Client: The target is the SecDF P1 head subdomain domain-containing protein from Paracoccus, possibly just one domain of it.

Target sequence: MSLIRPIIAGAMTLLALVSPAMAETLNLRVTGGQISDSGDTLNVELARQSQRDFATFTQLHVGQRMAIMLDDKVLISPMLRGPIFASSGQLSLPLLLSPEEVVALRDRLGSGKLFLRVTAPAQ

Starting nanobody: DVQLQESGGGLVQAGGSLRLSCAASGSLSSFALVGWWRQAPGKEREFVARILRGRNIKLADSVKGRFTISIDSAENTLALQMNRLKPEDTAVYYCFAIQVLKYWGQGTQVTVSS

Predicted starting complex, target first:
């Protein structure tokens, strides 16, 4: 008595074949740094392992856009045209923070507990 | 690697004008921050002017109203127009740029005679 409606089994199969794009994430440990007098530039010193990890990460992701983040805020998102070697152990990053946020960040810079997050598309 | 080269320095009388240029090996629009610093003999390096994210301009108080910073996209150069120059503006002027690393030019001498 009831009509059997075609089940959308093909839609389930198609959904099983679609994988979401994944991001690769690298955490960089900051060992020290300073904020420029204007409050516009963050200069950080990276832990030695983080210097090596950053060079490797940028080499693996040449041709992709990466983001460098402080907490959940993107500081910069460059296209990678080659590996980045921070030979001095230092990165320089733009800031757009309130004066209160700048004061708080200065307190964190010497703590050894500040991390930058780097993301790029997974392969 | 990024290379920056300053030009346009020289000797000028007080009240005169100079225009400095900074050429970059990569597109200046790709940098988050570009600008100028200067260092006079026996003094620490001093901030002059910068452009943040292509539009947010800041000038040092000592040069406001006399200096103008701009990007010439057609020439891919950063410019510093310096008007009403004073002897205290005498310094080596350095271009700088920031993306993930900080880059400096080699400097150009500006001498202002009284």
């Amino acid at each position: 008595m009831s009509l059997i409606r075609p089940i959308i089994a093909g839609a389930m199969t198609l959904l099983a074949l679609v994988s979401p794009a994944m991001a690769e994430t690298l955490n960089l440990r900051v060992t020290g740094g300073q904020i420029s007098d204007s409050g516009d530039t963050l200069n950080v010193e990276l832990a030695r392992q983080s210097q090596r990890d950053f060079a490797t990460f940028t080499q693996l992701h040449v041709g992709q856009r990466m983001a460098i983040m402080l907490d959940d805020k993107v500081l910069i998102s460059p296209m990678l045209r080659g590996p980045i070697f921070a030979s001095s152990g230092q990165l320089s990053l733009p800031l757009l923070l309130s004066p209160e946020e700048v004061v708080a960040l200065r307190d964190r810079l010497g703590s050894g507990k500040l991390f930058l997050r780097v993301t790029a598309p997974a392969q | 690697d990024v290379q920056l080269q300053e030009s346009g320095g020289g000797l000028v009388q007080a009240g005169g004008s100079l225009r400095l240029s900074c050429a970059a090996s990569g597109s200046l629009s790709s940098f988050a921050l570009v600008g100028w610093w200067r260092q006079a003999p026996g003094k620490e390096r001093e901030f002059v002017a910068r452009i943040l994210r292509g539009r947010n301009i800041k000038l040092a108080d000592s040069v406001k109203g006399r200096f103008t910073i701009s990007i010439d996209s057609a020439e891919n150069t950063l410019a510093l127009q310096m008007n009403r120059l004073k002897p205290e503006d005498t310094a080596v002027y350095y271009c700088f740029a920031i993306q993930v690393l900080k880059y400096w030019g080699q400097g150009t001498q500006v001498t202002v005679s009284s």

Consultant: None of these binders has been made or assayed, so all structures and effects on binding are predictions.

Client: Numbering sequentially along each chain, what does R50T/L52Y/I98Y/V100I do to the starting nanobody, our initial reference?

Consultant: It is predicted to diminish binding sharply. In the reference, the binder's CDR2 residue Arg50 forms a salt bridge with target Asp40, which Leu52 only grazes. In CDR3, Ile98 rests against target Thr41 and Ser92, while Val100 nestles among target Phe54, Ile68, Ile84 and Leu91. The variant has no reliable placement, so blame cannot be assigned to any one replacement.

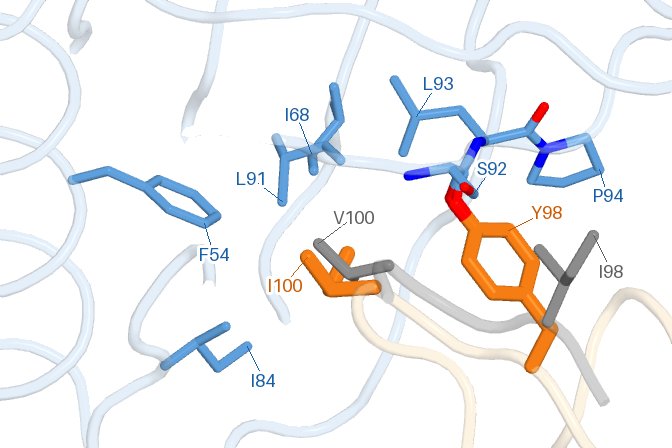
V100I and I98Y near target Phe54, Ile68, Leu91 and Ser92, with old side chains gray, new ones orange and target residues blue. Only one of the repeated predictions is pictured each time, with dashes for its possible hydrogen bonds; the text counts only contacts that most of the models share.

Client: What about L101Y alone, in CDR3?

Consultant: A large drop in binding is predicted. The binder's Leu101 lies against target Ile84 and Ala86, and with tyrosine the complex becomes uncertain. That small nonpolar patch may not accommodate a ring with a polar tip.

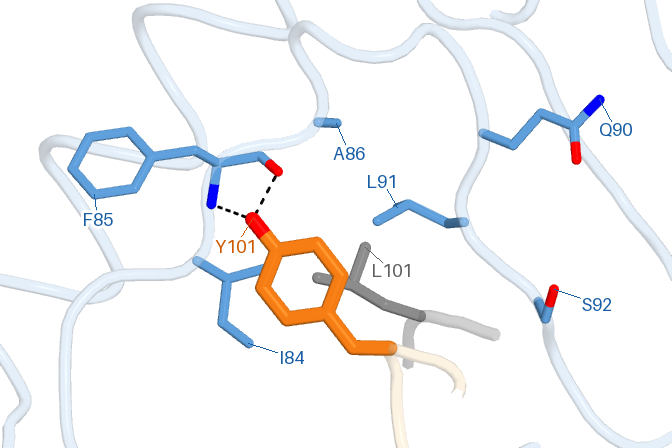
L101Y beside target Ile84, Phe85 and Ala86.

Client: How does R50K fare?

Consultant: It is predicted to diminish binding, and the binder's position becomes unclear. Lysine keeps the positive charge, but it is shorter and lacks arginine's broad hydrogen-bonding group, so it may suit target Asp40 less well.

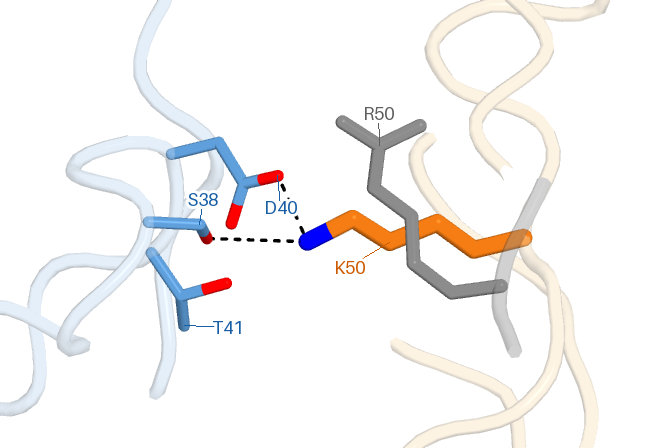
R50K with target Ser38, Asp40 and Thr41.

Client: And R50G/I98F/V100I/L101R?

Consultant: Predicted binding falls steeply. Glycine cannot make the salt bridge to target Asp40, and arginine puts a charge where leucine met target Ile84 and Ala86. Either could hurt, as could the bulkier binder residues at 98 and 100, but no dependable structure emerges to tell.

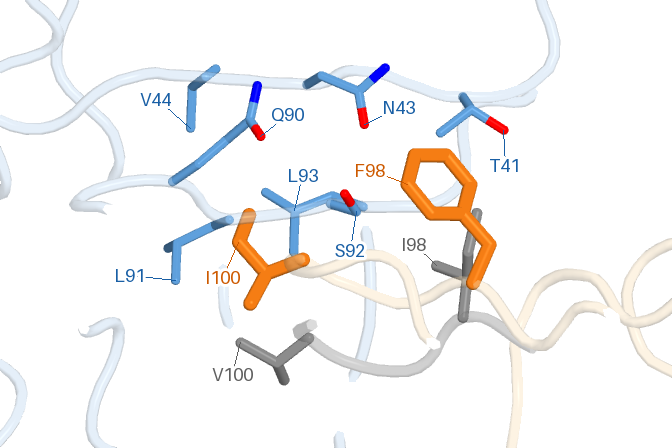
V100I and I98F overlaid on the reference pose, near target Thr41, Leu91 and Ser92.

Client: What happens with A32V/R50S/V100H/L101F?

Consultant: This is predicted to diminish binding greatly, leaving the new contacts unknown. The binder's Ala32, in CDR1, touches target Pro94, so valine might crowd it. Serine gives up the charge facing target Asp40, histidine brings polarity to a hydrophobic pocket, and phenylalanine adds bulk beside target Ile84. Their effects cannot be separated.

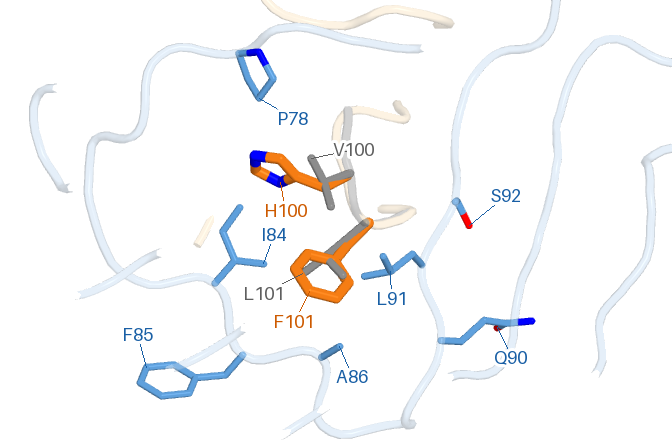
V100H and L101F overlaid on the reference pose, near target Ile84, Ala86 and Leu91.

Client: What if the only replacement is R50F?

Consultant: Binding is expected to be far weaker, with no convincing arrangement of the complex. An uncharged ring cannot form a salt bridge with target Asp40, which plausibly explains the loss.

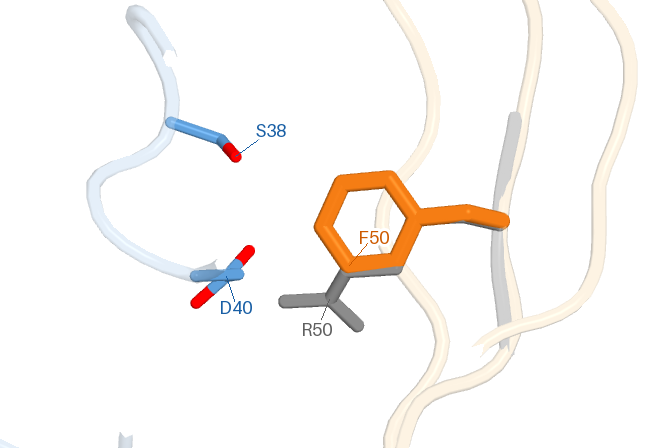
R50F overlaid on the reference pose, beside target Ser38 and Asp40.

Client: How about L33N/I98Y/Q99M/K102Y?

Consultant: The prediction is a severe loss of binding. In the reference, binder Leu33 skims target Asp40 and Thr41, Gln99 meets target Ile76 and Pro78, and Ile98 and Lys102 both touch target Ser92. The tyrosines might crowd that strand, though the variant's placement is too uncertain to say.

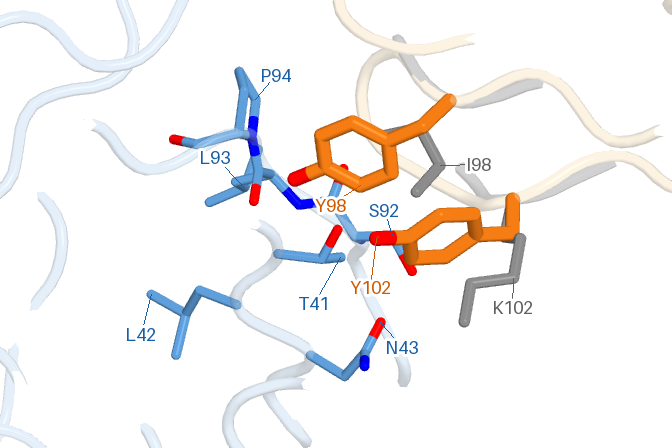
K102Y and I98Y overlaid on the reference pose, near target Thr41, Asn43 and Ser92.

Client: What does I98V do by itself?

Consultant: It is predicted to leave binding essentially unchanged, so the reference keeps Ile98. Isoleucine touches target Thr41 and Ser92, whereas valine touches Ser92 and Leu93. Both are branched and nonpolar, and the exchange of neighbors seems roughly even.

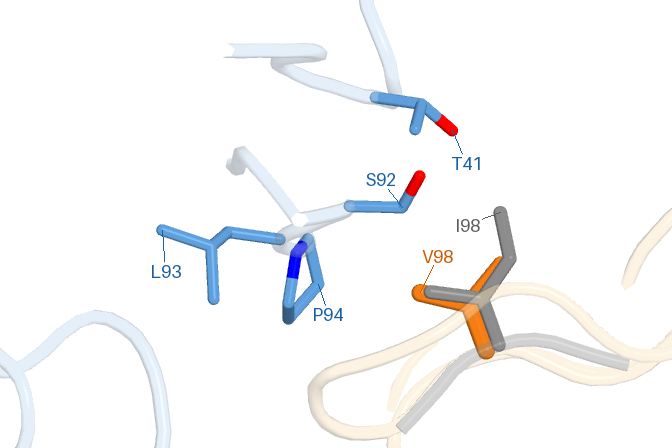
I98V among target Thr41, Ser92 and Leu93.

Client: And R50Y?

Consultant: That is predicted to diminish binding substantially, and the binder finds no well-defined position. Tyrosine can donate a hydrogen bond, but that apparently cannot stand in for arginine's charge pairing with target Asp40.

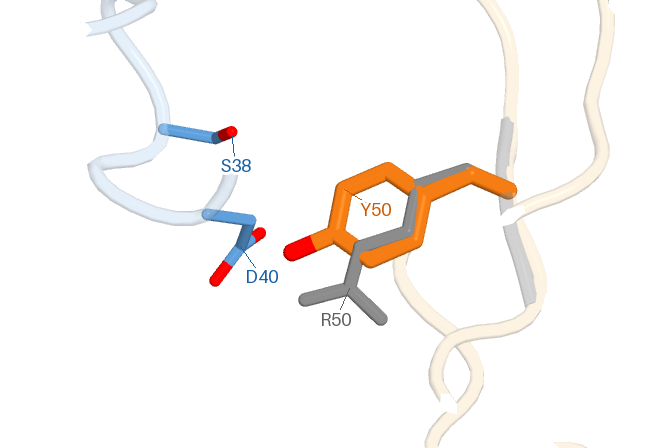
R50Y overlaid on the reference pose, next to target Ser38 and Asp40.

Client: What comes of I98G/Q99N/V100T/K102Q, all in CDR3?

Consultant: Modelled binding is much weaker, without a trustworthy structure. Glycine removes the side chain that met target Thr41 and Ser92, and threonine puts a hydroxyl into the pocket around target Leu91. Lost hydrophobic contact is a reasonable guess, though the other replacements may contribute.

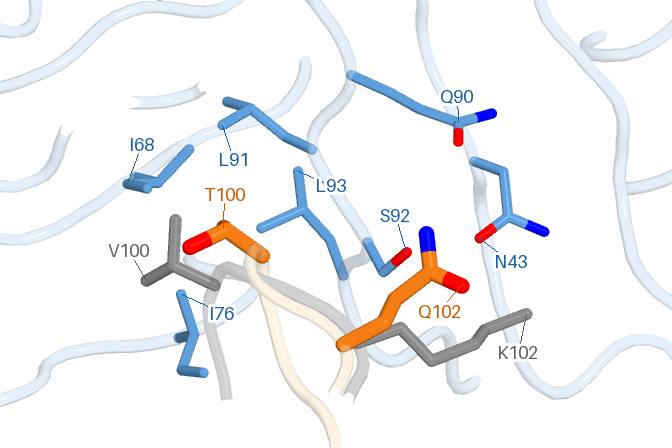
V100T and K102Q overlaid on the reference pose, near target Asn43, Ile68 and Leu91.

Client: How does A32S/R50K/L52I/V100I compare?

Consultant: It is predicted to diminish binding heavily. The replacements look conservative, but they alter binder residues facing target Pro94, Asp40 and the hydrophobic pocket at once. R50K is unfavorable even alone, and the uncertain geometry hides what the others add.

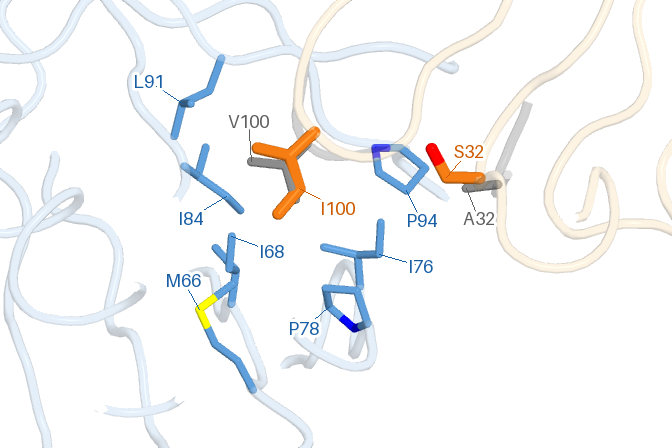
V100I and A32S with target Ile68, Ile84, Leu91 and Pro94.

Client: What about L33I, in CDR1?

Consultant: It is predicted to boost binding, and the variant becomes the reference. Leucine only brushes target Asp40 and Thr41, while isoleucine settles against target Pro94. Branching closer to the backbone probably places nonpolar surface where the proline ring can meet it.

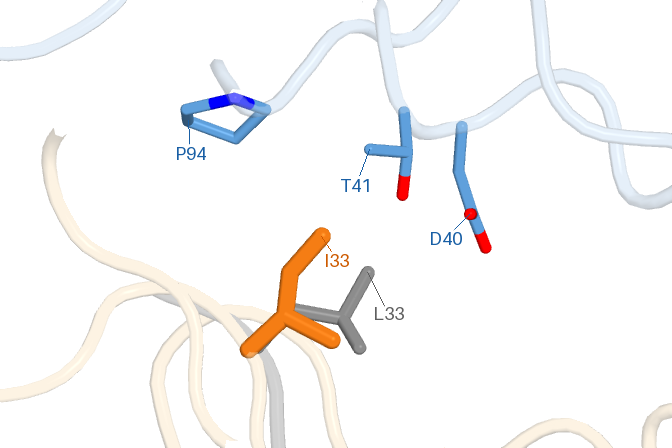
L33I near target Asp40, Thr41 and Pro94.

Client: With Ile33 in place, what does R50K do?

Consultant: Predicted binding declines. Lysine preserves the salt bridge to target Asp40 and adds a hydrogen bond to target Ser38, but loses arginine's close fit against Asp40. Binder Leu52 now leans on that aspartate, while binder Lys58 leaves Ser38. Charge alone seems insufficient, and arginine's shape probably matters too.

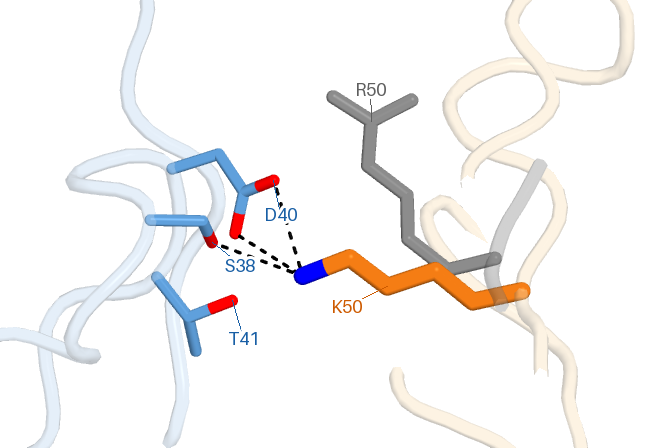
R50K in the Ile33 background, with target Ser38, Asp40 and Thr41.

Client: And L28I/S30D/R53Y/N56D, across CDR1 and CDR2?

Consultant: Together they are predicted to boost binding, and all carry forward into the new reference. Binder Asp30 forms a salt bridge with target Arg81, where serine had no lasting contact. Binder Tyr53 keeps arginine's hydrogen bond to the target Leu75 backbone and adds nonpolar contact with target Pro94 and Leu96. Binder positions 28 and 56 make no persistent contact before or after. The new contacts are plausible causes, but neither is isolated.

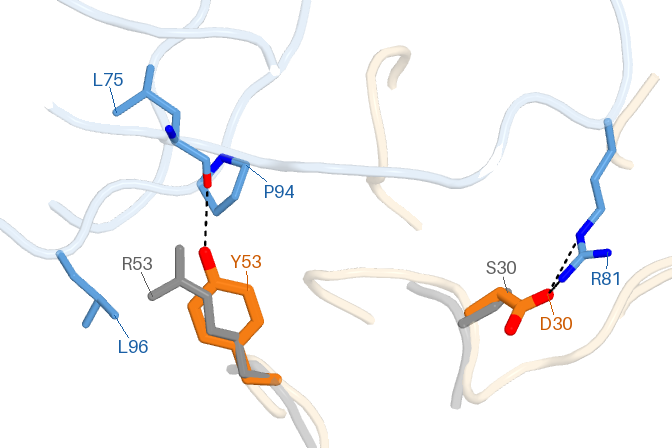
R53Y and S30D with target Leu75, Arg81, Pro94 and Leu96.

Client: What is the effect of D30E/Y53L/K58R/V100I?

Consultant: The combination is predicted to diminish binding. Binder Leu53 still meets target Pro94 and Leu96 but loses the hydrogen bond to Leu75, a possible cause. Binder Glu30 keeps the bridge to target Arg81, Arg58 adds one to target Asp40, and Ile33 gains contact with target Thr41. Binder Ile100 retains valine's pocket neighbors and its backbone hydrogen bond with target Ser92. More contacts need not mean a better design.

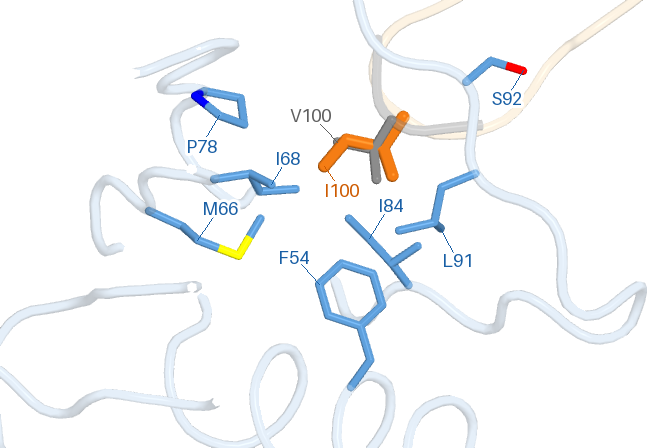
V100I surrounded by target Phe54, Ile68, Ile84 and Leu91.

Client: How does L101T turn out?

Consultant: Weaker binding is predicted. Leucine sits firmly against target Ile84 and Ala86, whereas threonine makes only glancing contact with Ile84 and the strand from Gln90 to Ser92. Taken with L101Y, this suggests the site prefers a medium-sized aliphatic side chain.

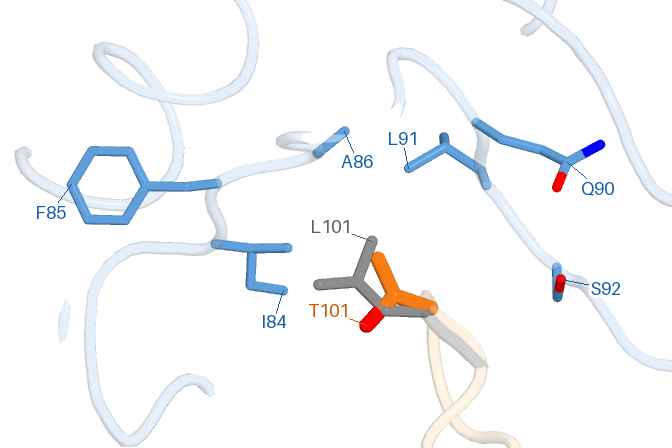
L101T near target Ile84, Ala86, Gln90 and Ser92.

Client: What about Y53K/R55G/Q99L/K102R?

Consultant: Predicted binding holds about level, and the reference stays. Binder Lys53 loses tyrosine's contacts with target Leu75, Pro94 and Leu96, while Arg102 trades lysine's contact with target Ser92 for a hydrogen bond to target Asn43. Binder Leu99 meets target Ile76 and Pro78 as glutamine does, and position 55 stays uninvolved. Gains may offset losses, or Tyr53 may matter less than its contacts suggest.

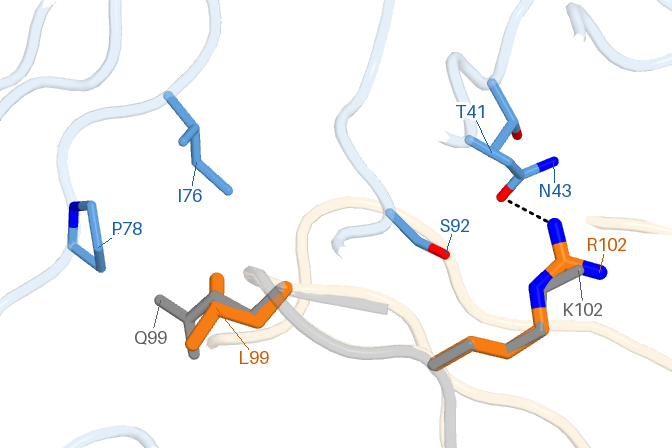
Q99L and K102R with target Asn43, Ile76, Pro78 and Ser92.

Client: And K102R on its own?

Consultant: No appreciable change in binding is predicted, so Lys102 remains. Arginine gives up lysine's contact with target Ser92 for light touches there and at Asn43. The hydrogen bond from the previous variant is absent, so it looks undependable.

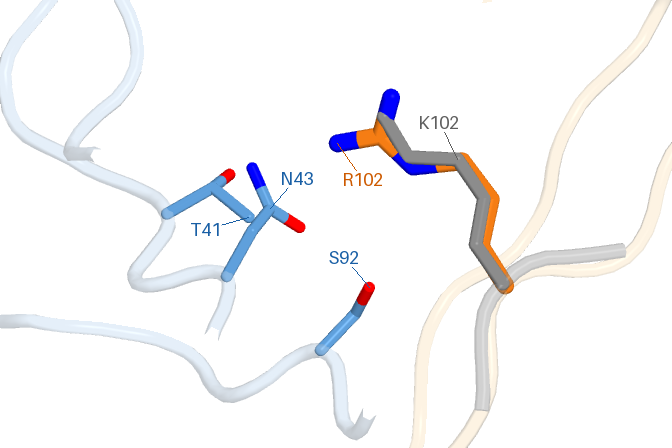
K102R beside target Thr41, Asn43 and Ser92.

Client: What does A32G do?

Consultant: It is predicted to boost binding greatly, and this variant becomes the reference. Alanine presses against target Pro94, while glycine only grazes Pro94 and Ile76. Binder Asp30 swaps its salt bridge from target Arg81 to Arg65 and gains a hydrogen bond to the target Met79 backbone, and binder Ile33 gains contact with target Asp40. Removing the methyl group may let CDR1 settle differently, benefiting its neighbors.

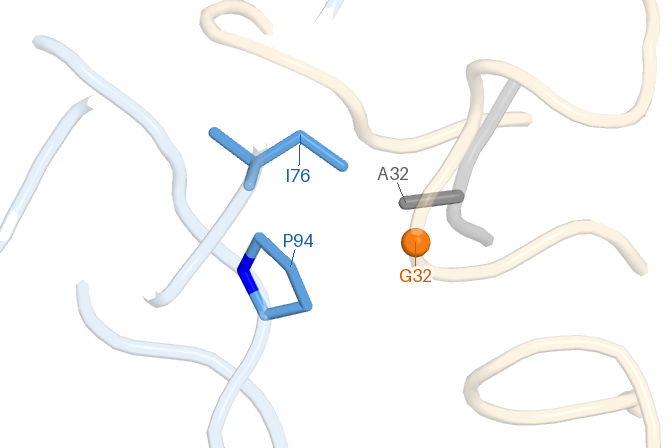
A32G next to target Ile76 and Pro94.

Client: Which design is best overall?

Consultant: That last variant, which carries L28I/S30D/A32G/L33I/R53Y/N56D. It is predicted to bind far better than the starting nanobody, with a confidently modelled interface.

Final sequence: DVQLQESGGGLVQAGGSLRLSCAASGSISDFGIVGWWRQAPGKEREFVARILYGRDIKLADSVKGRFTISIDSAENTLALQMNRLKPEDTAVYYCFAIQVLKYWGQGTQVTVSS

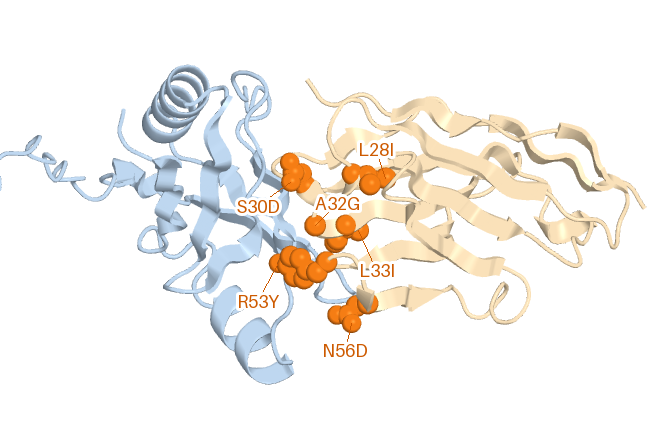
The final complex, with the target pale blue, the binder pale orange and side chains that differ from the start as orange spheres.

Client: So what does this target want from a binder?

Consultant: The predictions favor a nonpolar CDR3 core flanked by charge pairs. Binder Val100 occupies the pocket of target Phe54, Ile68, Ile84 and Leu91, with its backbone bonded to Ser92, although no variant changes it alone. Leucine suits binder position 101 beside target Ile84 and Ala86, and either isoleucine or valine suits 98. Position 102 accepts lysine or arginine.

In CDR2, they favor arginine at 50 opposite target Asp40. Tyrosine at 53 offers both backbone hydrogen bonds and contact with target Pro94 and Leu96, though its own contribution is uncertain. In CDR1, they favor glycine at 32, isoleucine at 33 against target Pro94 and, more tentatively, aspartate at 30 facing target Arg65.

They argue against lysine or aromatic rings at binder position 50, tyrosine or threonine at 101, and, less conclusively, several bulky or polar replacements together in the CDR3 core.